# Tuning a nanobody against dynein light chain

The starting design is a nanobody that lays its CDR2 along a strand of its target, dynein light chain, and leans on the neighbouring helix.

Target: MAQHALTAVIKLCEMEPEMQGFAIETGIRAAQDKSNEQEIASYIKKTFEEKYQPNWHCIVGRNFGAHVTFEAKNYIYFYIGQMGVLLFKSA

Starting nanobody: QVQLQESGGGLVQAGGSLRLSCAASGRLSSSYNTGWYRQAPGKERELVATIIRGNILVYADSVRGRFTIARDNAKNTVYLQMNSLNPEDTAVYYCNAVNPRRPRGPHDHYWGQGTQVTVSS

Co-folded model of the target and the binder:
Amino acid sequence: MAQHALTAVIKLCEMEPEMQGFAIETGIRAAQDKSNEQEIASYIKKTFEEKYQPNWHCIVGRNFGAHVTFEAKNYIYFYIGQMGVLLFKSA
Amino acid sequence: QVQLQESGGGLVQAGGSLRLSCAASGRLSSSYNTGWYRQAPGKERELVATIIRGNILVYADSVRGRFTIARDNAKNTVYLQMNSLNPEDTAVYYCNAVNPRRPRGPHDHYWGQGTQVTVSS
């Protein structure tokens, strides 16, 4: 019985399954540990750059539009509750 | 060393339900990310739902509220309950399991053979 399951919803993803999972886990960790969207975005960006090399960009907020250019297979847009997370790699 | 076997697919009318099962032949750690992808003819394979590290539930937006993913650790099986099915859900559904720490090894990333789900109007 999953009493404490956390739920995420993927709006759009161009990532392999391993990277996708790491992005969502990192986002949930950041949301639990940080005080605001800027700190959440900074944590996610830095975490991805340590594992997958620069340059990553992260935007966190409740309601935003975005249109960005990204390197293939390095893009995810997901929600944790009402918090949207956009994460992508672009030179 | 581990094989994934999907079952539970079939033909169902729109509005109906199906439950897919993915049984592993061997022990998968609960830390594996295990879930379901689907591929319709002429389209790329897309995420449906996955469980990250045994307790984080992830859904594609298109299935949120209609599909439920769950893991039975005693049976080493991941289930996908699919309700309110519509013709756009027609696809081959694949089980996937990946070790998030070692995703490139031959023993650390697995795909099943797939099970067909067909939803008629």
């Amino acid at each position: 019985m999953a009493q404490h399951a956390l739920t995420a919803v993927i709006k759009l993803c161009e990532m392999e399954p391993e990277m996708q999972g790491f992005a969502i886990e990192t986002g949930i960790r950041a949301a639990q540990d940080k005080s605001n969207e800027q700190e959440i975005a900074s944590y996610i960006k830095k975490t991805f750059e340590e594992k997958y090399q620069p340059n990553w960009h992260c935007i966190v907020g409740r309601n935003f539009g975005a249109h960005v250019t990204f390197e293939a297979k390095n893009y995810i847009y997901f929600y944790i509750g009402q918090m949207g997370v956009l994460l992508f790699k672009s030179a | 060393q581990v094989q994934l076997q999907e079952s539970g697919g079939g033909l169902v009318q729109a509005g109906g339900s199906l439950r897919l099962s993915c049984a592993a032949s061997g022990r998968l750690s609960s830390s594996y990310n295990t879930g379901w992808y689907r591929q319709a003819p002429g389209k790329e394979r897309e995420l449906v739902a996955t469980i990250i590290r045994g307790n984080i539930l992830v859904y594609a937006d298109s299935v949120r509220g209609r599909f439920t993913i769950a893991r039975d650790n005693a049976k080493n099986t991941v289930y996908l309950q699919m309700n309110s099915l519509n013709p756009e859900d027609t696809a081959v559904y694949y089980c996937n399991a990946v070790n998030p720490r070692r995703p490139r090894g031959p023993h650390d990333h697995y795909w099943g053979q797939g099970t067909q789900v067909t939803v008629s109007s």

Binder Leu57, Tyr59 and Asp61 form backbone hydrogen bonds with target Leu6, Ala8 and Ile10. Binder Ile52, Ile56 and Val58 cover a helix face bearing target Gly21, Ile24, Glu25 and Ile28, while binder Arg53 forms a salt bridge with Glu25. Numbering is sequential along each chain and follows no antibody scheme.

Nothing here is measured; every structure and outcome is a prediction. Each mutant is built on the running best, initially the starting design.

## L57W+Y59S

Problem: Does L57W+Y59S confer improved recognition of the target?

Solution: No; predicted recognition is about the same. Both CDR2 positions keep their backbone bonds but lose their packing against target Ala5 and Thr7. New contacts from binder Tyr37 and Ile56 may compensate.

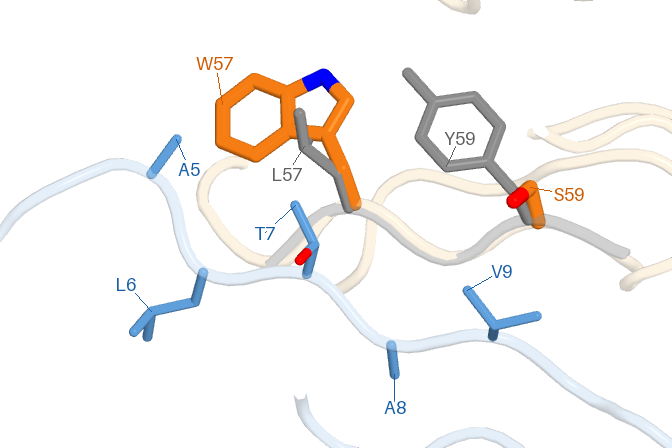
L57W+Y59S beside target Ala5 to Val9, with old side chains gray, new ones orange and target residues blue. Only one of the repeated predictions is pictured each time, with dashes for its possible hydrogen bonds; the discussion ignores those that don't recur across predictions.

## N55F+L57G

Problem: Verdict on N55F+L57G?

Solution: Detrimental, by prediction. Binder Phe55 gains a backbone bond to target Leu6, but Gly57 has no side chain to rest on target Ala5. Glycine's flexibility may also loosen the strand.

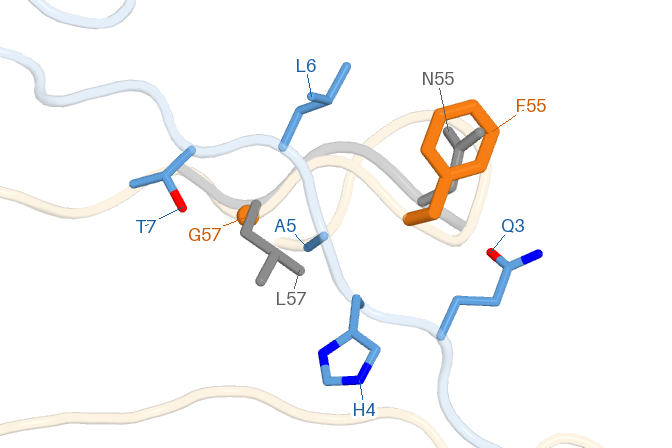
N55F+L57G beside target Gln3 to Thr7.

## I52P+Y59M

Problem: How does I52P+Y59M look for binding?

Solution: Very poor; predicted binding deteriorates sharply, and no reliable complex emerges. Binder Ile52 normally covers target Gly21, Ile24 and Glu25. Proline may distort CDR2 there, though Y59M could also contribute.

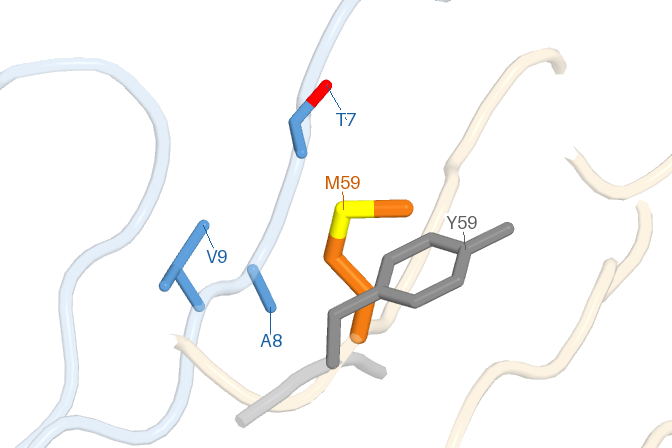
Y59M near target Thr7, Ala8 and Val9.

## I56M+L57A+V58T

Problem: Does I56M+L57A+V58T improve recognition?

Solution: No, predicted recognition worsens greatly, leaving the binder's placement uncertain. The original trio meets target Ile28, Ala5, Ile10 and Ile24, a nonpolar surface that probably suits a shortened or more polar side chain less well.

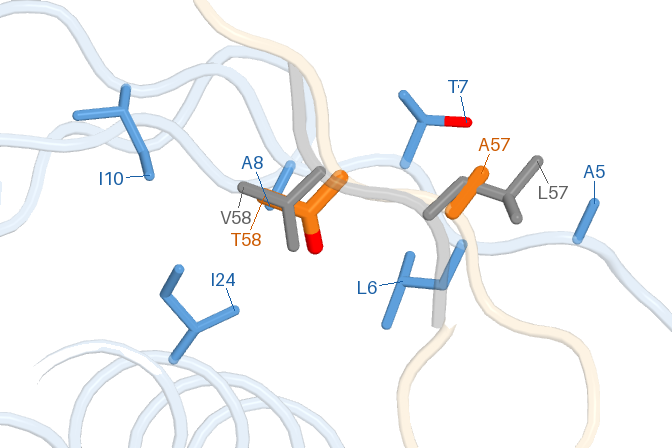
L57A+V58T near target Ala5, Ile10 and Ile24.

## N55F+Y59N

Problem: Verdict on N55F+Y59N?

Solution: Strongly detrimental in the prediction, with no convincing docked arrangement. Binder Asn55 only grazes the target, whereas Tyr59 rests on target Thr7. Asparagine, which tends to disfavor strands, may weaken the pairing at 59.

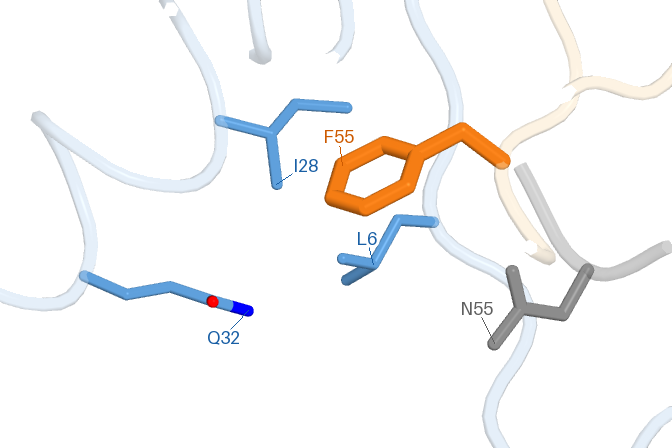
N55F laid onto the earlier design's pose, near target Leu6, Ile28 and Gln32.

## I56L+V58I

Problem: How does I56L+V58I look for binding?

Solution: Very poor; computed binding falls steeply. Both residues keep their partners, and Leu56 adds target Leu6, but binder Ile52 loses target Ile24. Crowding is possible, though the contacts hardly explain so large a drop.

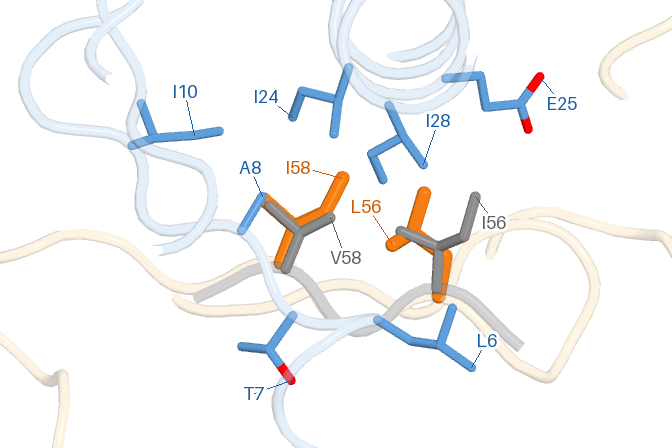
I56L+V58I against target Leu6, Ile10, Ile24 and Ile28.

## P103S+H107Y

Problem: Does P103S+H107Y confer better recognition?

Solution: No; modelled recognition is essentially unaffected. In CDR3, serine meets target Glu18 as proline does, and position 107 finds no lasting partner with either side chain.

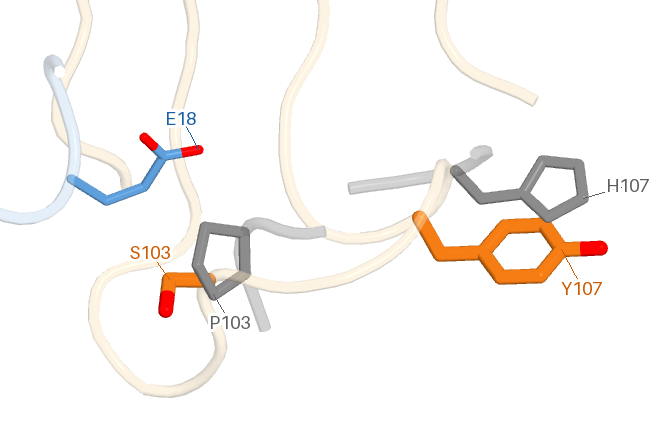
P103S+H107Y with target Glu18.

## L57F+Y59M+P100F

Problem: Verdict on L57F+Y59M+P100F?

Solution: Detrimental to predicted binding. Binder Phe57 preserves leucine's contacts, but Met59 lets go of target Thr7, and Phe100 in CDR3 loses a faint touch on target Glu18. No single cause stands out.

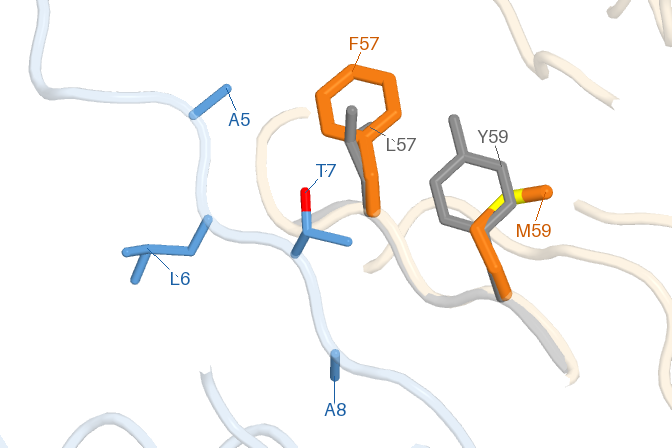
L57F+Y59M along target Ala5 to Ala8.

## V58Y+V98P

Problem: How does V58Y+V98P look for binding?

Solution: Very poor; expected binding drops heavily, with no dependable pose. Tyrosine may be too large for valine's place against target Ile10 and Ile24, and proline could bend CDR3 near target Glu18.

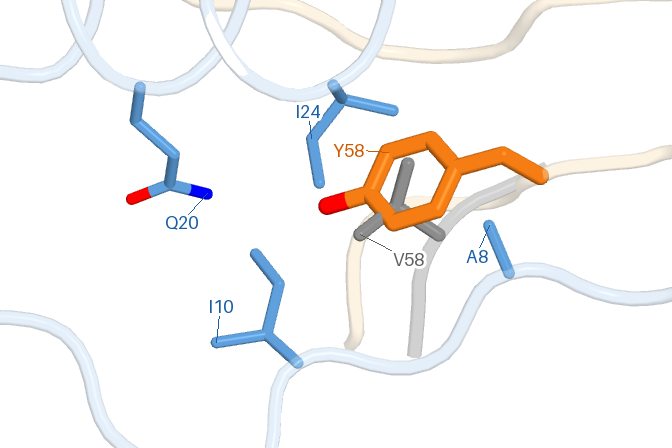
V58Y among target Ala8, Ile10, Gln20 and Ile24.

## I52L+N55G+L57Y

Problem: Does I52L+N55G+L57Y improve recognition?

Solution: Yes, predicted recognition improves, and this becomes the running best. Binder Leu52 keeps target Gly21 and Ile24 but releases Glu25, while Tyr57 retains only its backbone bonds. Binder Tyr37 gains a hydrogen bond to target Gln20, but that also appears in mutants that bring no benefit. Perhaps Gly55 eases the CDR2 turn; the contacts leave the cause open.

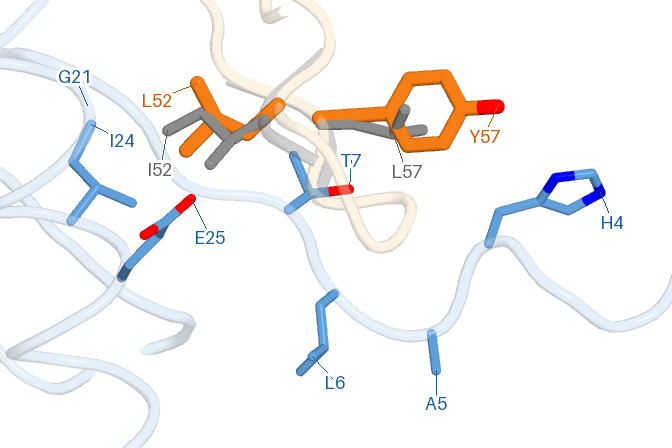
I52L+L57Y near target His4 to Thr7, Gly21, Ile24 and Glu25.

## T50H+L52T+I56T

Problem: Verdict on T50H+L52T+I56T?

Solution: Neutral, as computed. Binder His50, like threonine, just brushes target Gln20, and Thr52 gives up leucine's packing on the helix. Thr56 trades target Glu25 for Leu6 and Thr7, and CDR3 gains helix contacts, possibly balancing the loss.

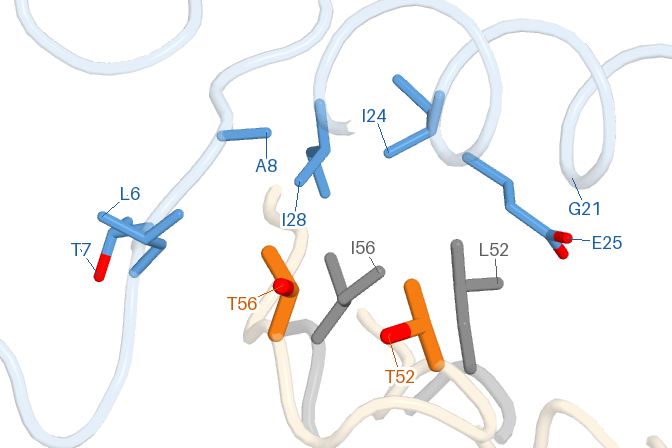
L52T+I56T near target Leu6, Thr7, Ile24 and Ile28.

## G55E+V58I

Problem: How does G55E+V58I look for binding?

Solution: Very poor; modelled binding deteriorates greatly. Binder Glu55 stays at the fringe and Ile58 still meets target Ile10 and Ile24, so contacts explain little. A strained turn or an overfilled space is plausible.

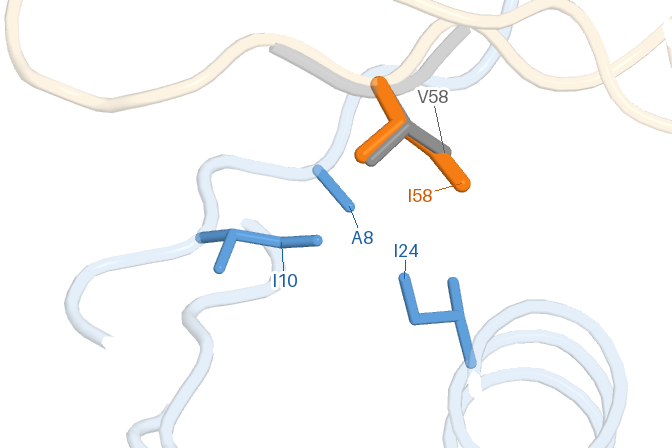
V58I beside target Ala8, Ile10 and Ile24.

## I56F+Y57F+Y59F

Problem: Does I56F+Y57F+Y59F confer improved recognition?

Solution: No, predicted recognition worsens. The backbone bonds survive, but binder Phe56 swaps target Glu25 for Leu6, and binder Leu52 loses target Gly21. Binder Arg101 also approaches target Arg29, which may repel it.

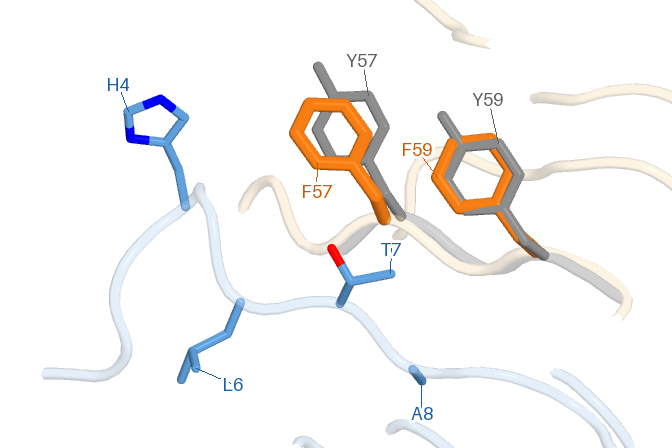
Y57F+Y59F beside target His4, Leu6, Thr7 and Ala8.

## N33Y+L52M

Problem: Verdict on N33Y+L52M?

Solution: Beneficial in the prediction, so both changes join the running best. In CDR1, Asn33 scarcely reaches the helix; tyrosine lies across target Glu18, Gly21 and Glu25 and hydrogen bonds to Glu25. Having no side chain, Gly21 probably leaves room for the ring. Binder Met52 also reaches Glu25, and binder Gly55 gains a backbone bond to target Leu6, so the credit cannot be divided.

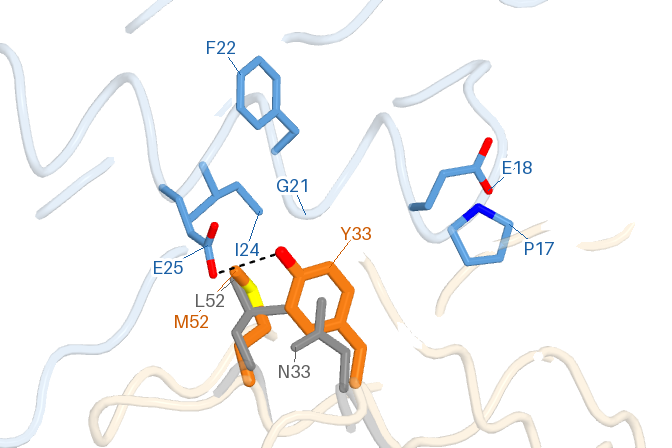
N33Y+L52M against target Glu18, Gly21, Ile24 and Glu25.

## R53Y+Y57L+V98H

Problem: How does R53Y+Y57L+V98H look for binding?

Solution: Very poor; predicted binding weakens sharply. Binder Tyr53 hydrogen bonds to target Glu25, and His98 settles against target Pro17 and Glu18. However, binder Tyr33 and Met52 each lose some helix packing. Removing arginine's positive charge beside an acidic helix may also hurt.

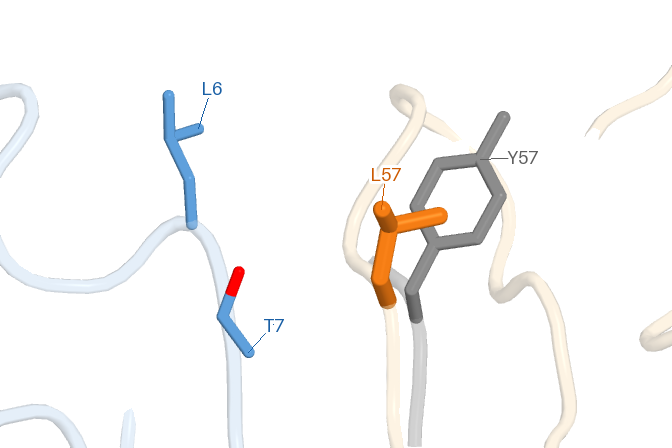
Y57L beside target Leu6 and Thr7.

## V58L+Y59V

Problem: Does V58L+Y59V improve recognition?

Solution: No, computed recognition worsens. Binder Leu58 adds target Ala8 and Gln20 to its partners, and Val59 adds target Val9. These gains do not explain the decline; touching more need not mean fitting better.

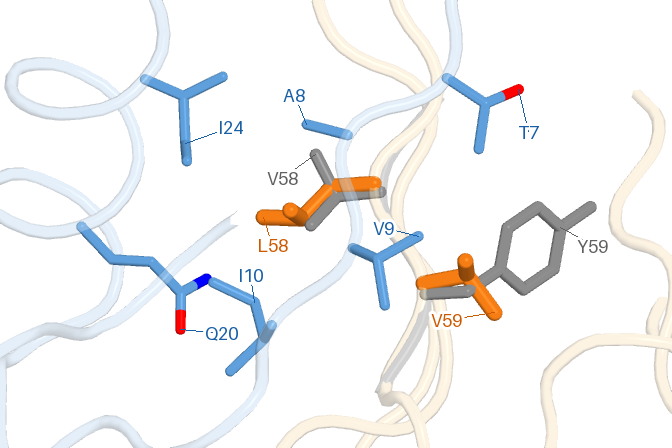
V58L+Y59V near target Thr7 to Ile10, Gln20 and Ile24.

## Y33F+V58I

Problem: Verdict on Y33F+V58I?

Solution: Detrimental, as modelled. Lacking the hydroxyl, binder Phe33 cannot hydrogen bond to target Glu25, and it also loses Glu18. Binder Ile58 keeps its main partners, but Met52 slips off target Gly21 and Ile24. Either change could be responsible.

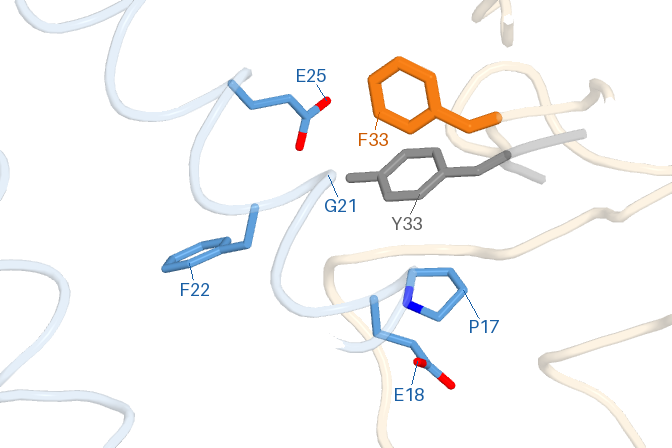
Y33F facing target Glu18, Gly21, Phe22 and Glu25.

## Y59I+N96W

Problem: How does Y59I+N96W look for binding?

Solution: Very poor; expected binding falls a long way. Binder Ile59 adds target Val9, and Trp96 in CDR3 presses on target Pro17, which asparagine only skims. The nanobody shifts, perhaps pushed by that bulk, and its Tyr33 loses packing against target Glu25.

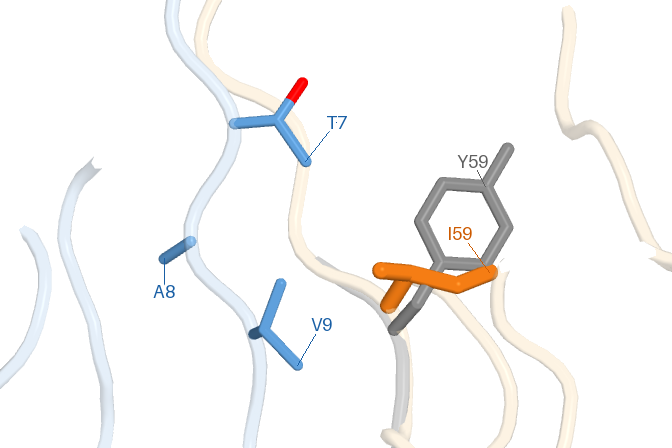
Y59I beside target Thr7, Ala8 and Val9.

## M52L+Y59G

Problem: Does M52L+Y59G confer improved recognition?

Solution: Yes, predicted recognition improves, giving a new running best. Binder Leu52 keeps methionine's helix contacts, while Gly59 gives up target Thr7 but retains its backbone bonds. Binder Ile56 now covers Thr7, and binder Tyr57 and Tyr33 gain hydrogen bonds to target His4 and the Phe22 backbone, respectively. Backbone bonds to target Leu6 disappear. Removing the ring at 59 may let the interface resettle.

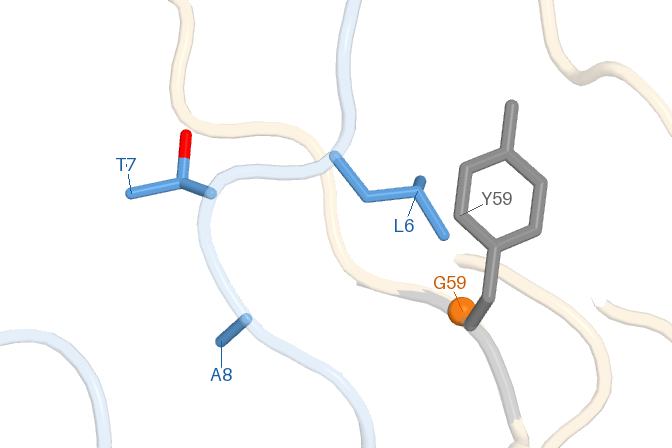
Y59G beside target Leu6, Thr7 and Ala8.

## N33Y+I52L+N55G+L57Y+Y59G

The overall best carries these changes. It is predicted to bind far better than the start, through a confidently modelled interface.

Final nanobody: QVQLQESGGGLVQAGGSLRLSCAASGRLSSSYYTGWYRQAPGKERELVATILRGGIYVGADSVRGRFTIARDNAKNTVYLQMNSLNPEDTAVYYCNAVNPRRPRGPHDHYWGQGTQVTVSS

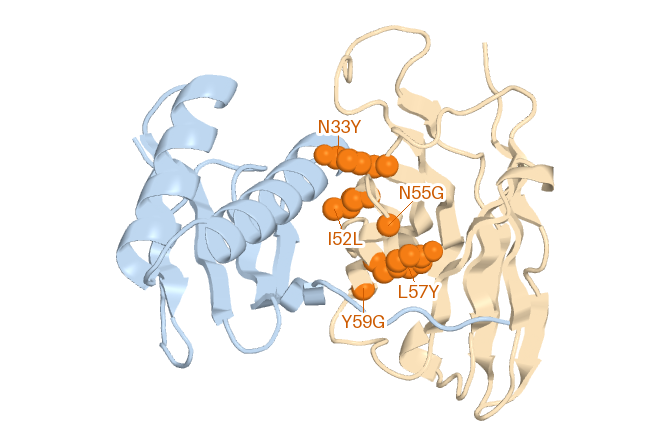
The final complex, with the target pale blue, the binder pale orange and side chains that differ from the start as orange spheres.

## What this target wants

Along the target strand, the predictions favor backbone pairing through binder positions 57, 59 and 61, with binder Asp61 also forming a salt bridge to target Lys11. The favored combination has glycine at 55 and 59 and tyrosine at 57, reaching target His4.

On the helix, they favor a ring with a hydroxyl at binder 33, over target Gly21 and Glu25, with binder Arg53 supplying a nearby positive charge. Aliphatic Leu52, Ile56 and Val58 on the binder cover target Ile10, Ile24 and Ile28, while binder Tyr37 and CDR3 gather around target Pro17.

The predictions argue against replacing binder Val58, since every mutant that does so fares worse. They also disfavor proline at 52 or 98 and tryptophan at 96. Because all changes come in combinations, each of these preferences remains an inference.